# Tuning a nanobody against a HigA family antidote protein

The surface this nanobody covered was mostly helical, with a row of glutamates beside a hydrophobic patch of leucine, isoleucine, proline and phenylalanine. It belonged to a bacterial HigA family addiction module antidote protein, the antitoxin of a toxin–antitoxin pair.

Target sequence: MKKQFKNTYEPNSISPPGNTLAELLEEIGMSQKDFAKRCELPEKTINEVIEAKFSISPEIALQFQRVLGTPAEFWNSREFRYREYLACKKENEMLQKEKNCKK

Starting nanobody: QVQLVESGGGLVQAGGSLRLSCAASGFRISFYTMAWYRQAPGKEREWVAAIDPFLGGTRYADSVKGRFTISRDNAKNTVYLQMNSLKPEDTAVYYCNVRRSFRGVPSENYWGQGTQVTVSA

Folding the sequences together gives this model.
């Protein structure tokens, strides 16, 4: 029988798609500034996507596909799953329920 | 430094199964095409299966379709080849492969040292 310290414990979280973008840019050695230029997007937009402050729209996903070769479907589905996770978390907080959010 | 290490080969009777593993280091496997090839004695190396970057779509040579399954575990940075309904003609050294390519960058191709699979009648 184990007693757990329970404060901000979230065992089943989903990372935002911006984490994957940051990891990919690091792997290929491309700066956010250069990537933004190639995408024809403001650097602020790229920064906010990476920080999960701005959603990846289908149009942005196509721009990422053009520049990186990553399928737009990859970005769209990851963004949808992240948004779905956040909505589930918020609903749980409002209802004071501990429901396992979809991963 | 890119490294690929295959394991899981061995001797198995026809109709049997084996699972090969390819542990990768120096890169993230989800960012590149990962593939299995094989080379039987006296034959040229032939492609067997591949898994695409990101979405992970899979492709197979006709000779193994329906019997072999390529998969990956991104957290372990490892690619697998599940081989079922093995036949003597599947006998070969199996190689893990990555093609590291990106737009505007010369492609690099890396191979593991291989693992022997022997299927007895």
């Amino acid at each position: 029988m184990k007693k757990q310290f329970k404060n901000t414990y979230e065992p089943n979280s989903i990372s935002p798609p911006g984490n994957t973008l940051a990891e990919l840019l690091e792997e290929i050695g491309m700066s956010q500034k250069d990537f933004a230029k190639r995408c024809e997007l403001p650097e602020k937009t790229i920064n906010e996507v990476i920080e999960a402050k701005f959603s990846i729209s289908p149009e942005i996903a196509l721009q990422f596909q053009r520049v990186l070769g990553t399928p737009a479907e990859f970005w769209n589905s990851r963004e949808f799953r992240y948004r779905e996770y956040l909505a589930c978390k918020k609903e749980n907080e409002m209802l004071q329920k501990e429901k396992n959010c979809k991963k | 430094q890119v490294q690929l290490v295959e394991s899981g080969g061995g001797l198995v009777q026809a109709g049997g199964s084996l699972r090969l593993s390819c542990a990768a280091s120096g890169f993230r496997i989800s960012f590149y095409t990962m593939a299995w090839y094989r080379q039987a004695p006296g034959k040229e190396r032939e492609w067997v299966a591949a898994i695409d970057p990101f979405l992970g779509g899979t492709r197979y040579a006709d000779s193994v379709k329906g019997r072999f399954t390529i998969s990956r575990d991104n957290a372990k940075n490892t690619v697998y080849l599940q081989m079922n309904s093995l036949k003597p003609e599947d006998t070969a050294v199996y190689y893990c492969n990555v093609r590291r390519s990106f737009r505007g960058v010369p492609s690099e191709n890396y191979w593991g040292q291989g693992t022997q699979v022997t299927v007895s009648a």

Residues are numbered sequentially along each chain, not by an antibody scheme. Every structure and binding effect described here was computed, and none was measured.

In the starting model, the nanobody's CDR1 lay against the acidic helix. Its R28 paired with target E23, its Y32 hydrogen-bonded to target E27, and its F31 rested on the helix face. CDR2 covered the area around target P71 and F74, while CDR3 reached target I28 and the backbone of R66. Each candidate was made from the best design so far, called the template, and compared with it. Mutations always refer to the nanobody.

## F31R/L55F

F31 had rested on target E23, L24 and E27, and L55 on target P71, E73 and F74. The modelled interaction became far weaker, with no reliable placement of the nanobody. Arginine might seem suited to an acidic helix, but it probably covered the leucine poorly. Either mutation could have contributed.

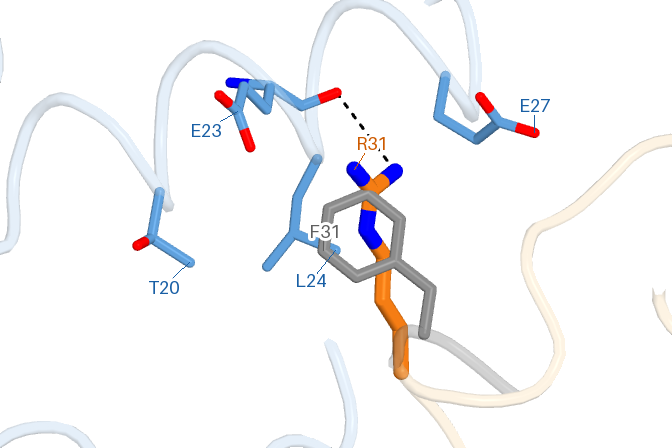
F31R beside target T20, E23, L24 and E27, with the old side chain gray, the new one orange and the target's residues blue. Dashes in these pictures mark polar contacts in a single prediction; the discussion ignores those that don't recur across predictions.

## F27Y/F31N

Nanobody F27 only grazed target E27, whereas F31 lay squarely on the helix. This pair greatly weakened the modelled interaction and left the binding geometry uncertain. A small, polar asparagine plausibly could not replace the ring's broad face, although the two effects were not separated.

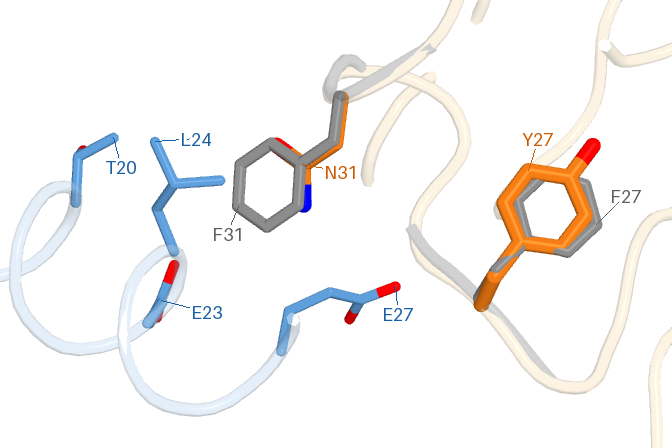
F31N and F27Y, laid onto the earlier design's pose, near target T20, E23, L24 and E27.

## R99E

R99, in CDR3, had made no lasting contact with the target. Reversing its charge gave a weaker modelled interaction and no dependable pose. Direct contacts did not explain this; the glutamate may have disturbed the loop or been repelled by the acidic surface.

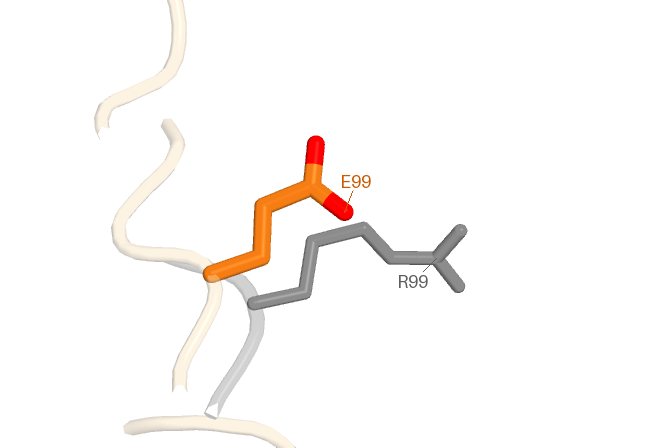
R99E, with no target residue close enough to be drawn.

## F54Q/F102L

F54 in CDR2 had sat among target L24, T70, P71 and F74, while F102 in CDR3 touched target I28. The candidate's modelled interaction was much weaker, and its position could not be trusted. Removing aromatic rings from both loops probably left too little to cover the hydrophobic patch.

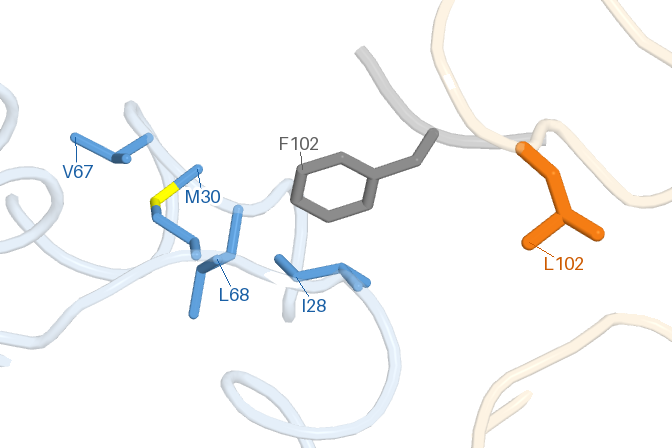
F102L, superimposed on the earlier design's pose, with target I28, M30, V67 and L68.

## R28I/F31Y

Nanobody R28 had supplied the salt bridge to target E23, next to where F31 met target L24 and E27. The modelled interaction weakened, and no convincing complex emerged. Isoleucine could not form that bridge, and tyrosine's hydroxyl may have been awkward to bury, but neither was tested alone.

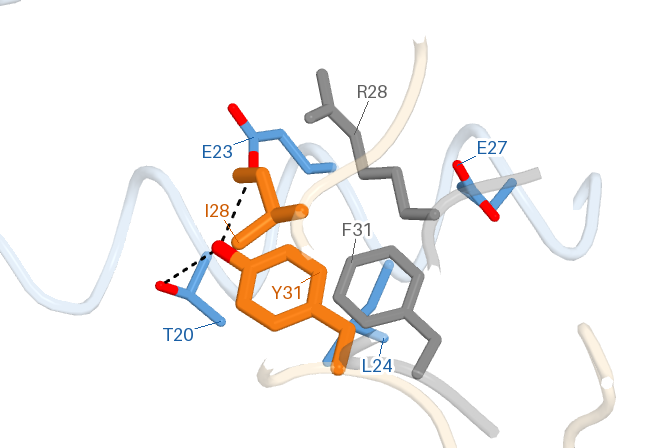
F31Y and R28I with target T20, E23, L24 and E27.

## L55F

Here L55, which leaned on target P71, E73 and F74, was changed by itself. The result was a weaker modelled interaction. Phenylalanine reached the same residues, but neighbouring F54 lost target L24, while F31 gained target T20. The larger ring seemed to shift the fit unfavourably. The loss was smaller than with F31R/L55F, suggesting that F31R had done harm of its own.

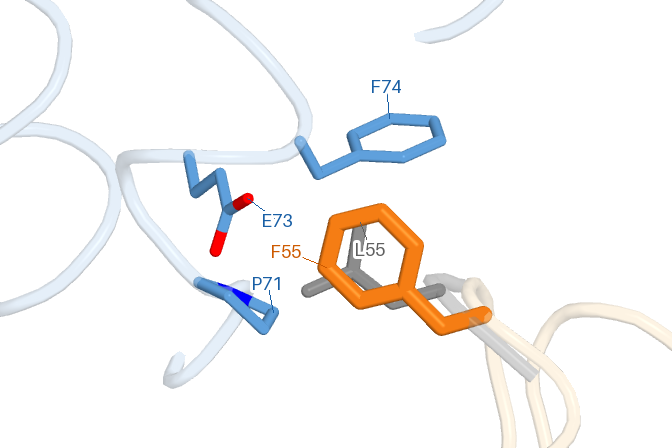
L55F against target P71, E73 and F74.

## F54T

This mutation replaced only the ring that spanned target L24, T70, P71 and F74. Modelled binding weakened sharply, and the nanobody had no well-defined placement. Threonine was probably too short and polar to cover that patch, which pointed to F54 as an anchor.

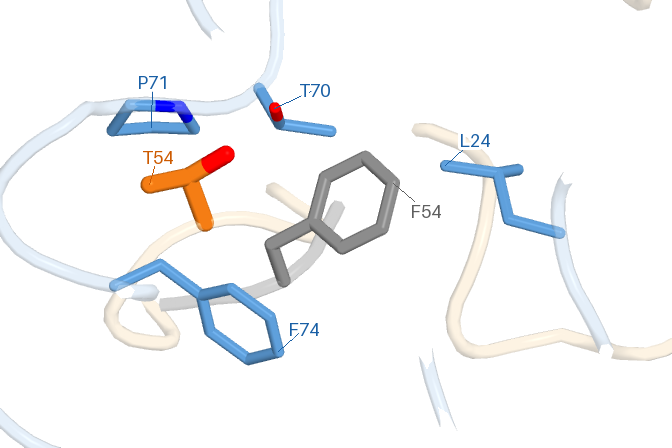
F54T, laid onto the earlier design's pose, among target L24, T70, P71 and F74.

## S30F/N109T

Neither S30 in CDR1 nor N109 in CDR3 had touched the target consistently. The modelled interaction grew stronger, and this candidate became the template. The new F30 lay against target F74, while T109 still made no steady contact. Extra aromatic packing was the likelier explanation, though an indirect contribution from N109T could not be excluded.

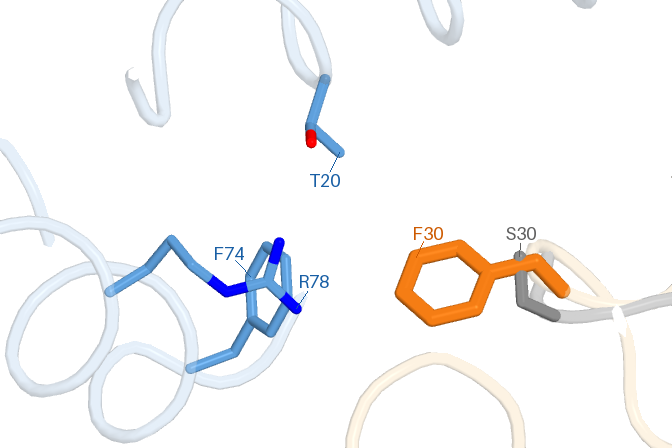
S30F with target T20, F74 and R78.

## I29S/R103P

Nanobody I29 had no regular partner on the target, and R103 hydrogen-bonded to the backbone of target R66. Together the mutations strengthened the modelled interaction, so both were carried forward. P103 settled on target L68, S29 made no stable contact, and nanobody R28 traded its salt bridge with target E23 for one with E27. Proline may have stiffened CDR3 while adding nonpolar contact, or serine may have let CDR1 adjust.

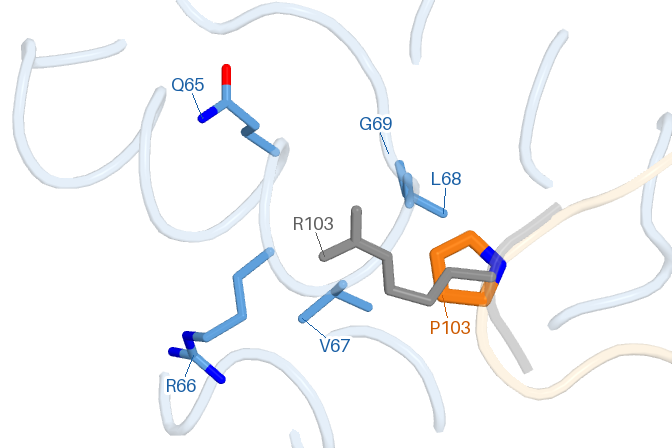
R103P alongside target Q65, R66, V67, L68 and G69.

## F27P/R28K

Nanobody F27 still only brushed target E27. R28 now lay along target E23 and E27, formed salt bridges with E26 and E27, and hydrogen-bonded to E27 through its own backbone. The modelled interaction came out weaker. P27 remained peripheral, and K28 kept the backbone bond but paired only with target E23. Lysine probably could not match the reach of arginine's broad guanidinium group, and proline may also have strained the loop.

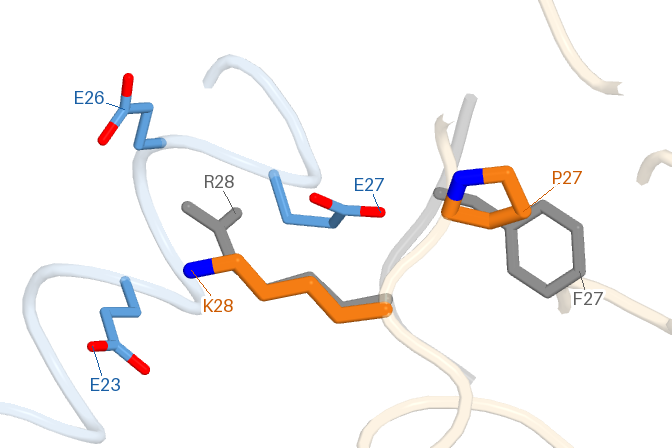
R28K and F27P near target E23, E26 and E27.

## F31N/P103I

In the template, F31 covered target T20, E23, L24 and E27, and P103 met target L68. Replacing both made the modelled interaction far weaker, with no credible pose. This echoed the earlier candidate carrying F31N, although losing proline's constraint could have added to the damage.

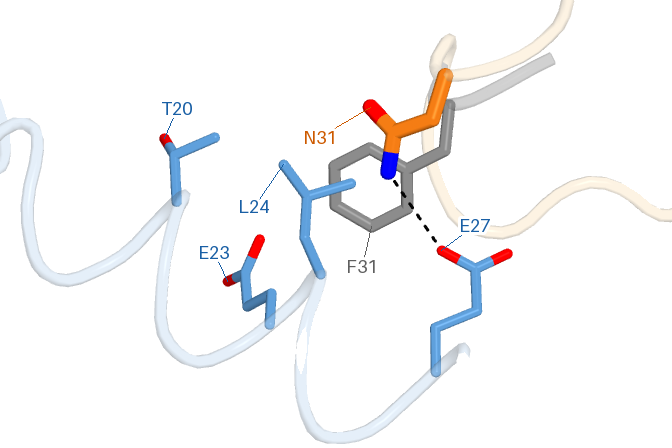
F31N with target T20, E23, L24 and E27.

## F27V/F31M

Two CDR1 rings were exchanged: F27 at the fringe of target E27, and F31 on the helix face. The modelled interaction lost strength. V27 had no steady contact, and M31 kept target L24 and E27 but not T20 or E23. Nanobody F30 moved from target F74 to T20, and V105 picked up target I28. Meanwhile, target E27 lost its bond to the R28 backbone and its packing with nanobody Y32. Methionine seemed only a partial substitute for a flat ring, though F27V may have shared in the rearrangement.

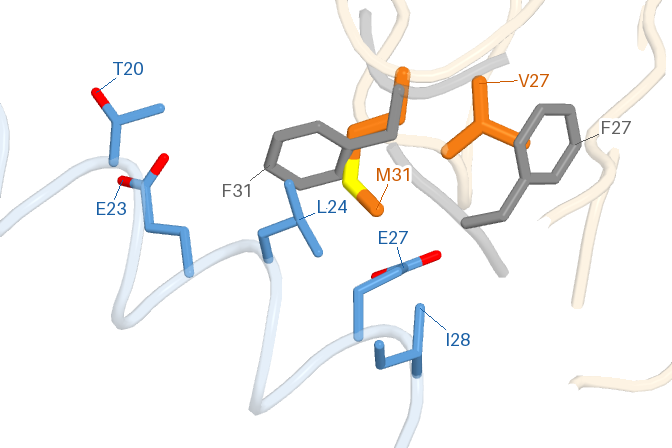
F31M and F27V with target T20, E23, L24, E27 and I28.

## F27Y

This candidate added a hydroxyl to nanobody F27, which scarcely reached target E27. Modelled binding got weaker. Tyrosine made the same marginal contact, so the interface offered no clear reason. This position often helps support CDR1 in nanobodies, and the effect may have been internal.

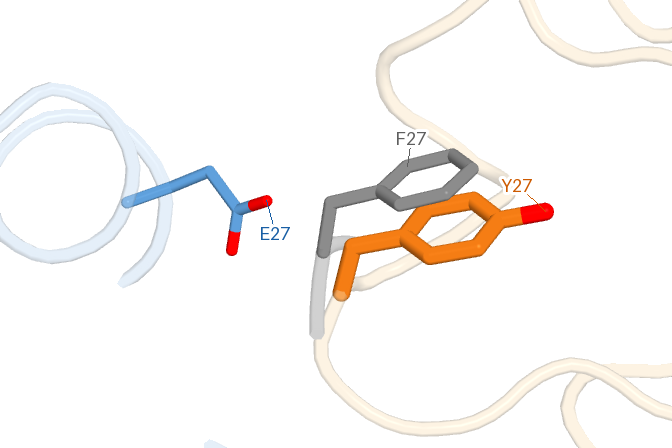
F27Y near target E27.

## F54Y/L55A

In CDR2, F54 had contacted target L24, T70, P71 and F74, and L55 had covered target P71, E73 and F74. A large weakening of the modelled interaction followed. Y54 retained the old partners, but A55 no longer held any. Loss of leucine's packing was the visible suspect, though burying the tyrosine hydroxyl may also have been costly.

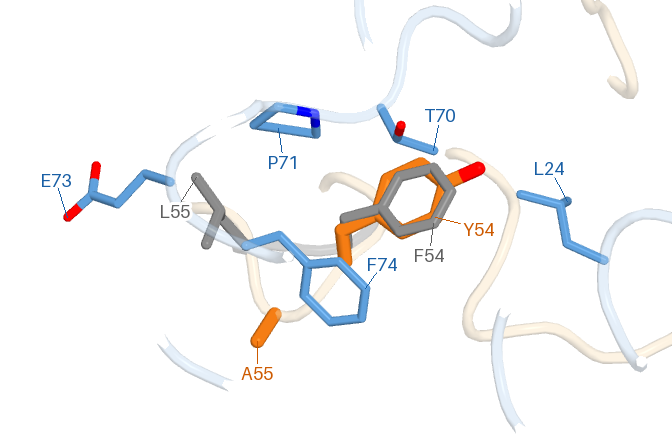
F54Y and L55A with target L24, T70, P71, E73 and F74.

## F102Y

F102 in the template's CDR3 rested on target L24 and I28. With tyrosine there, the modelled interaction became stronger, and the mutation joined the template. Y102 kept both partners and also reached target L68, while nanobody F54 let go of target L24. The slightly longer side chain apparently extended the coverage without sacrificing the ring; no new hydrogen bond was seen.

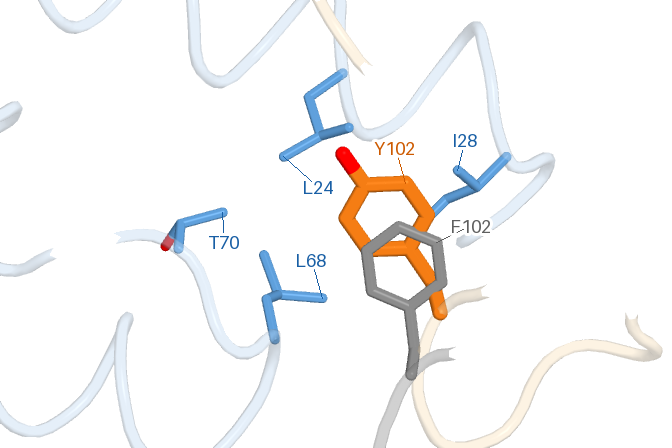
F102Y among target L24, I28, L68 and T70.

## Y32F/L55D

Nanobody Y32 had both pressed against and hydrogen-bonded to target E27, while L55 lay on target P71, E73 and F74. The modelled interaction was far weaker. F32 touched target E27 and I28 without the hydrogen bond, and D55 made no lasting contact. Nanobody R28 lost its salt bridges to target E26 and E27 and its packing on E27. A new bond from the P103 backbone to target R38 did not compensate. Aspartate was probably unwelcome beside target E73, and the missing hydroxyl may have loosened the polar network.

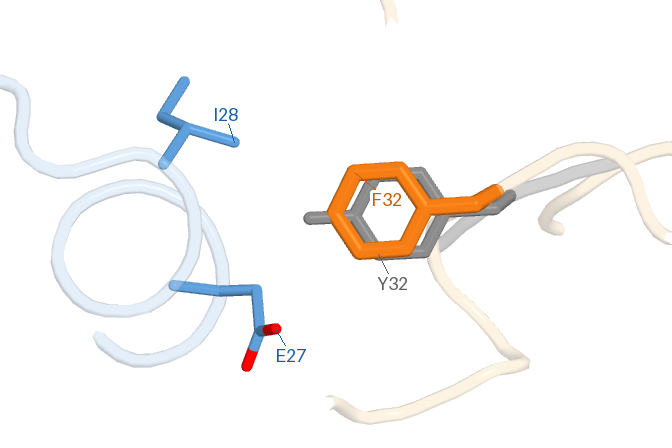
Y32F beside target E27 and I28.

## The final design: I29S/S30F/F102Y/R103P/N109T

The best design was the F102Y candidate, which also carried S30F/N109T and I29S/R103P. Its modelled interaction was far stronger than that of the starting nanobody, and its interface was predicted with confidence.

Final sequence: QVQLVESGGGLVQAGGSLRLSCAASGFRSFFYTMAWYRQAPGKEREWVAAIDPFLGGTRYADSVKGRFTISRDNAKNTVYLQMNSLKPEDTAVYYCNVRRSYPGVPSETYWGQGTQVTVSA

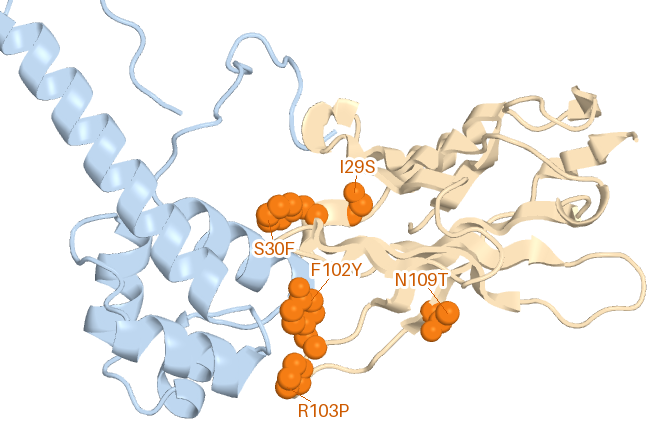
The whole final complex, with the target pale blue, the nanobody pale orange and the side chains that differ from the start as orange spheres.

## What this target wants from a binder

Along the acidic helix, the predictions favored arginine at nanobody position 28 to pair with target E26 and E27, phenylalanine at 31 to lie across target T20, E23, L24 and E27, and tyrosine at 32 to hydrogen-bond to target E27.

On the hydrophobic patch, they favored nanobody F54 and L55 over target P71 and F74, with F30 also meeting F74. In CDR3, they favored Y102 across target L24, I28 and L68, with P103 against L68. Single mutations supported the choices at 54, 55 and 102; the other preferences rested on paired changes and contacts.

The predictions argued against small or polar replacements at nanobody positions 31 and 54, and against making 55 bulkier, much smaller or acidic. They also favored keeping nanobody F27 and R99, where mutation weakened modelled binding despite little or no direct contact with the target.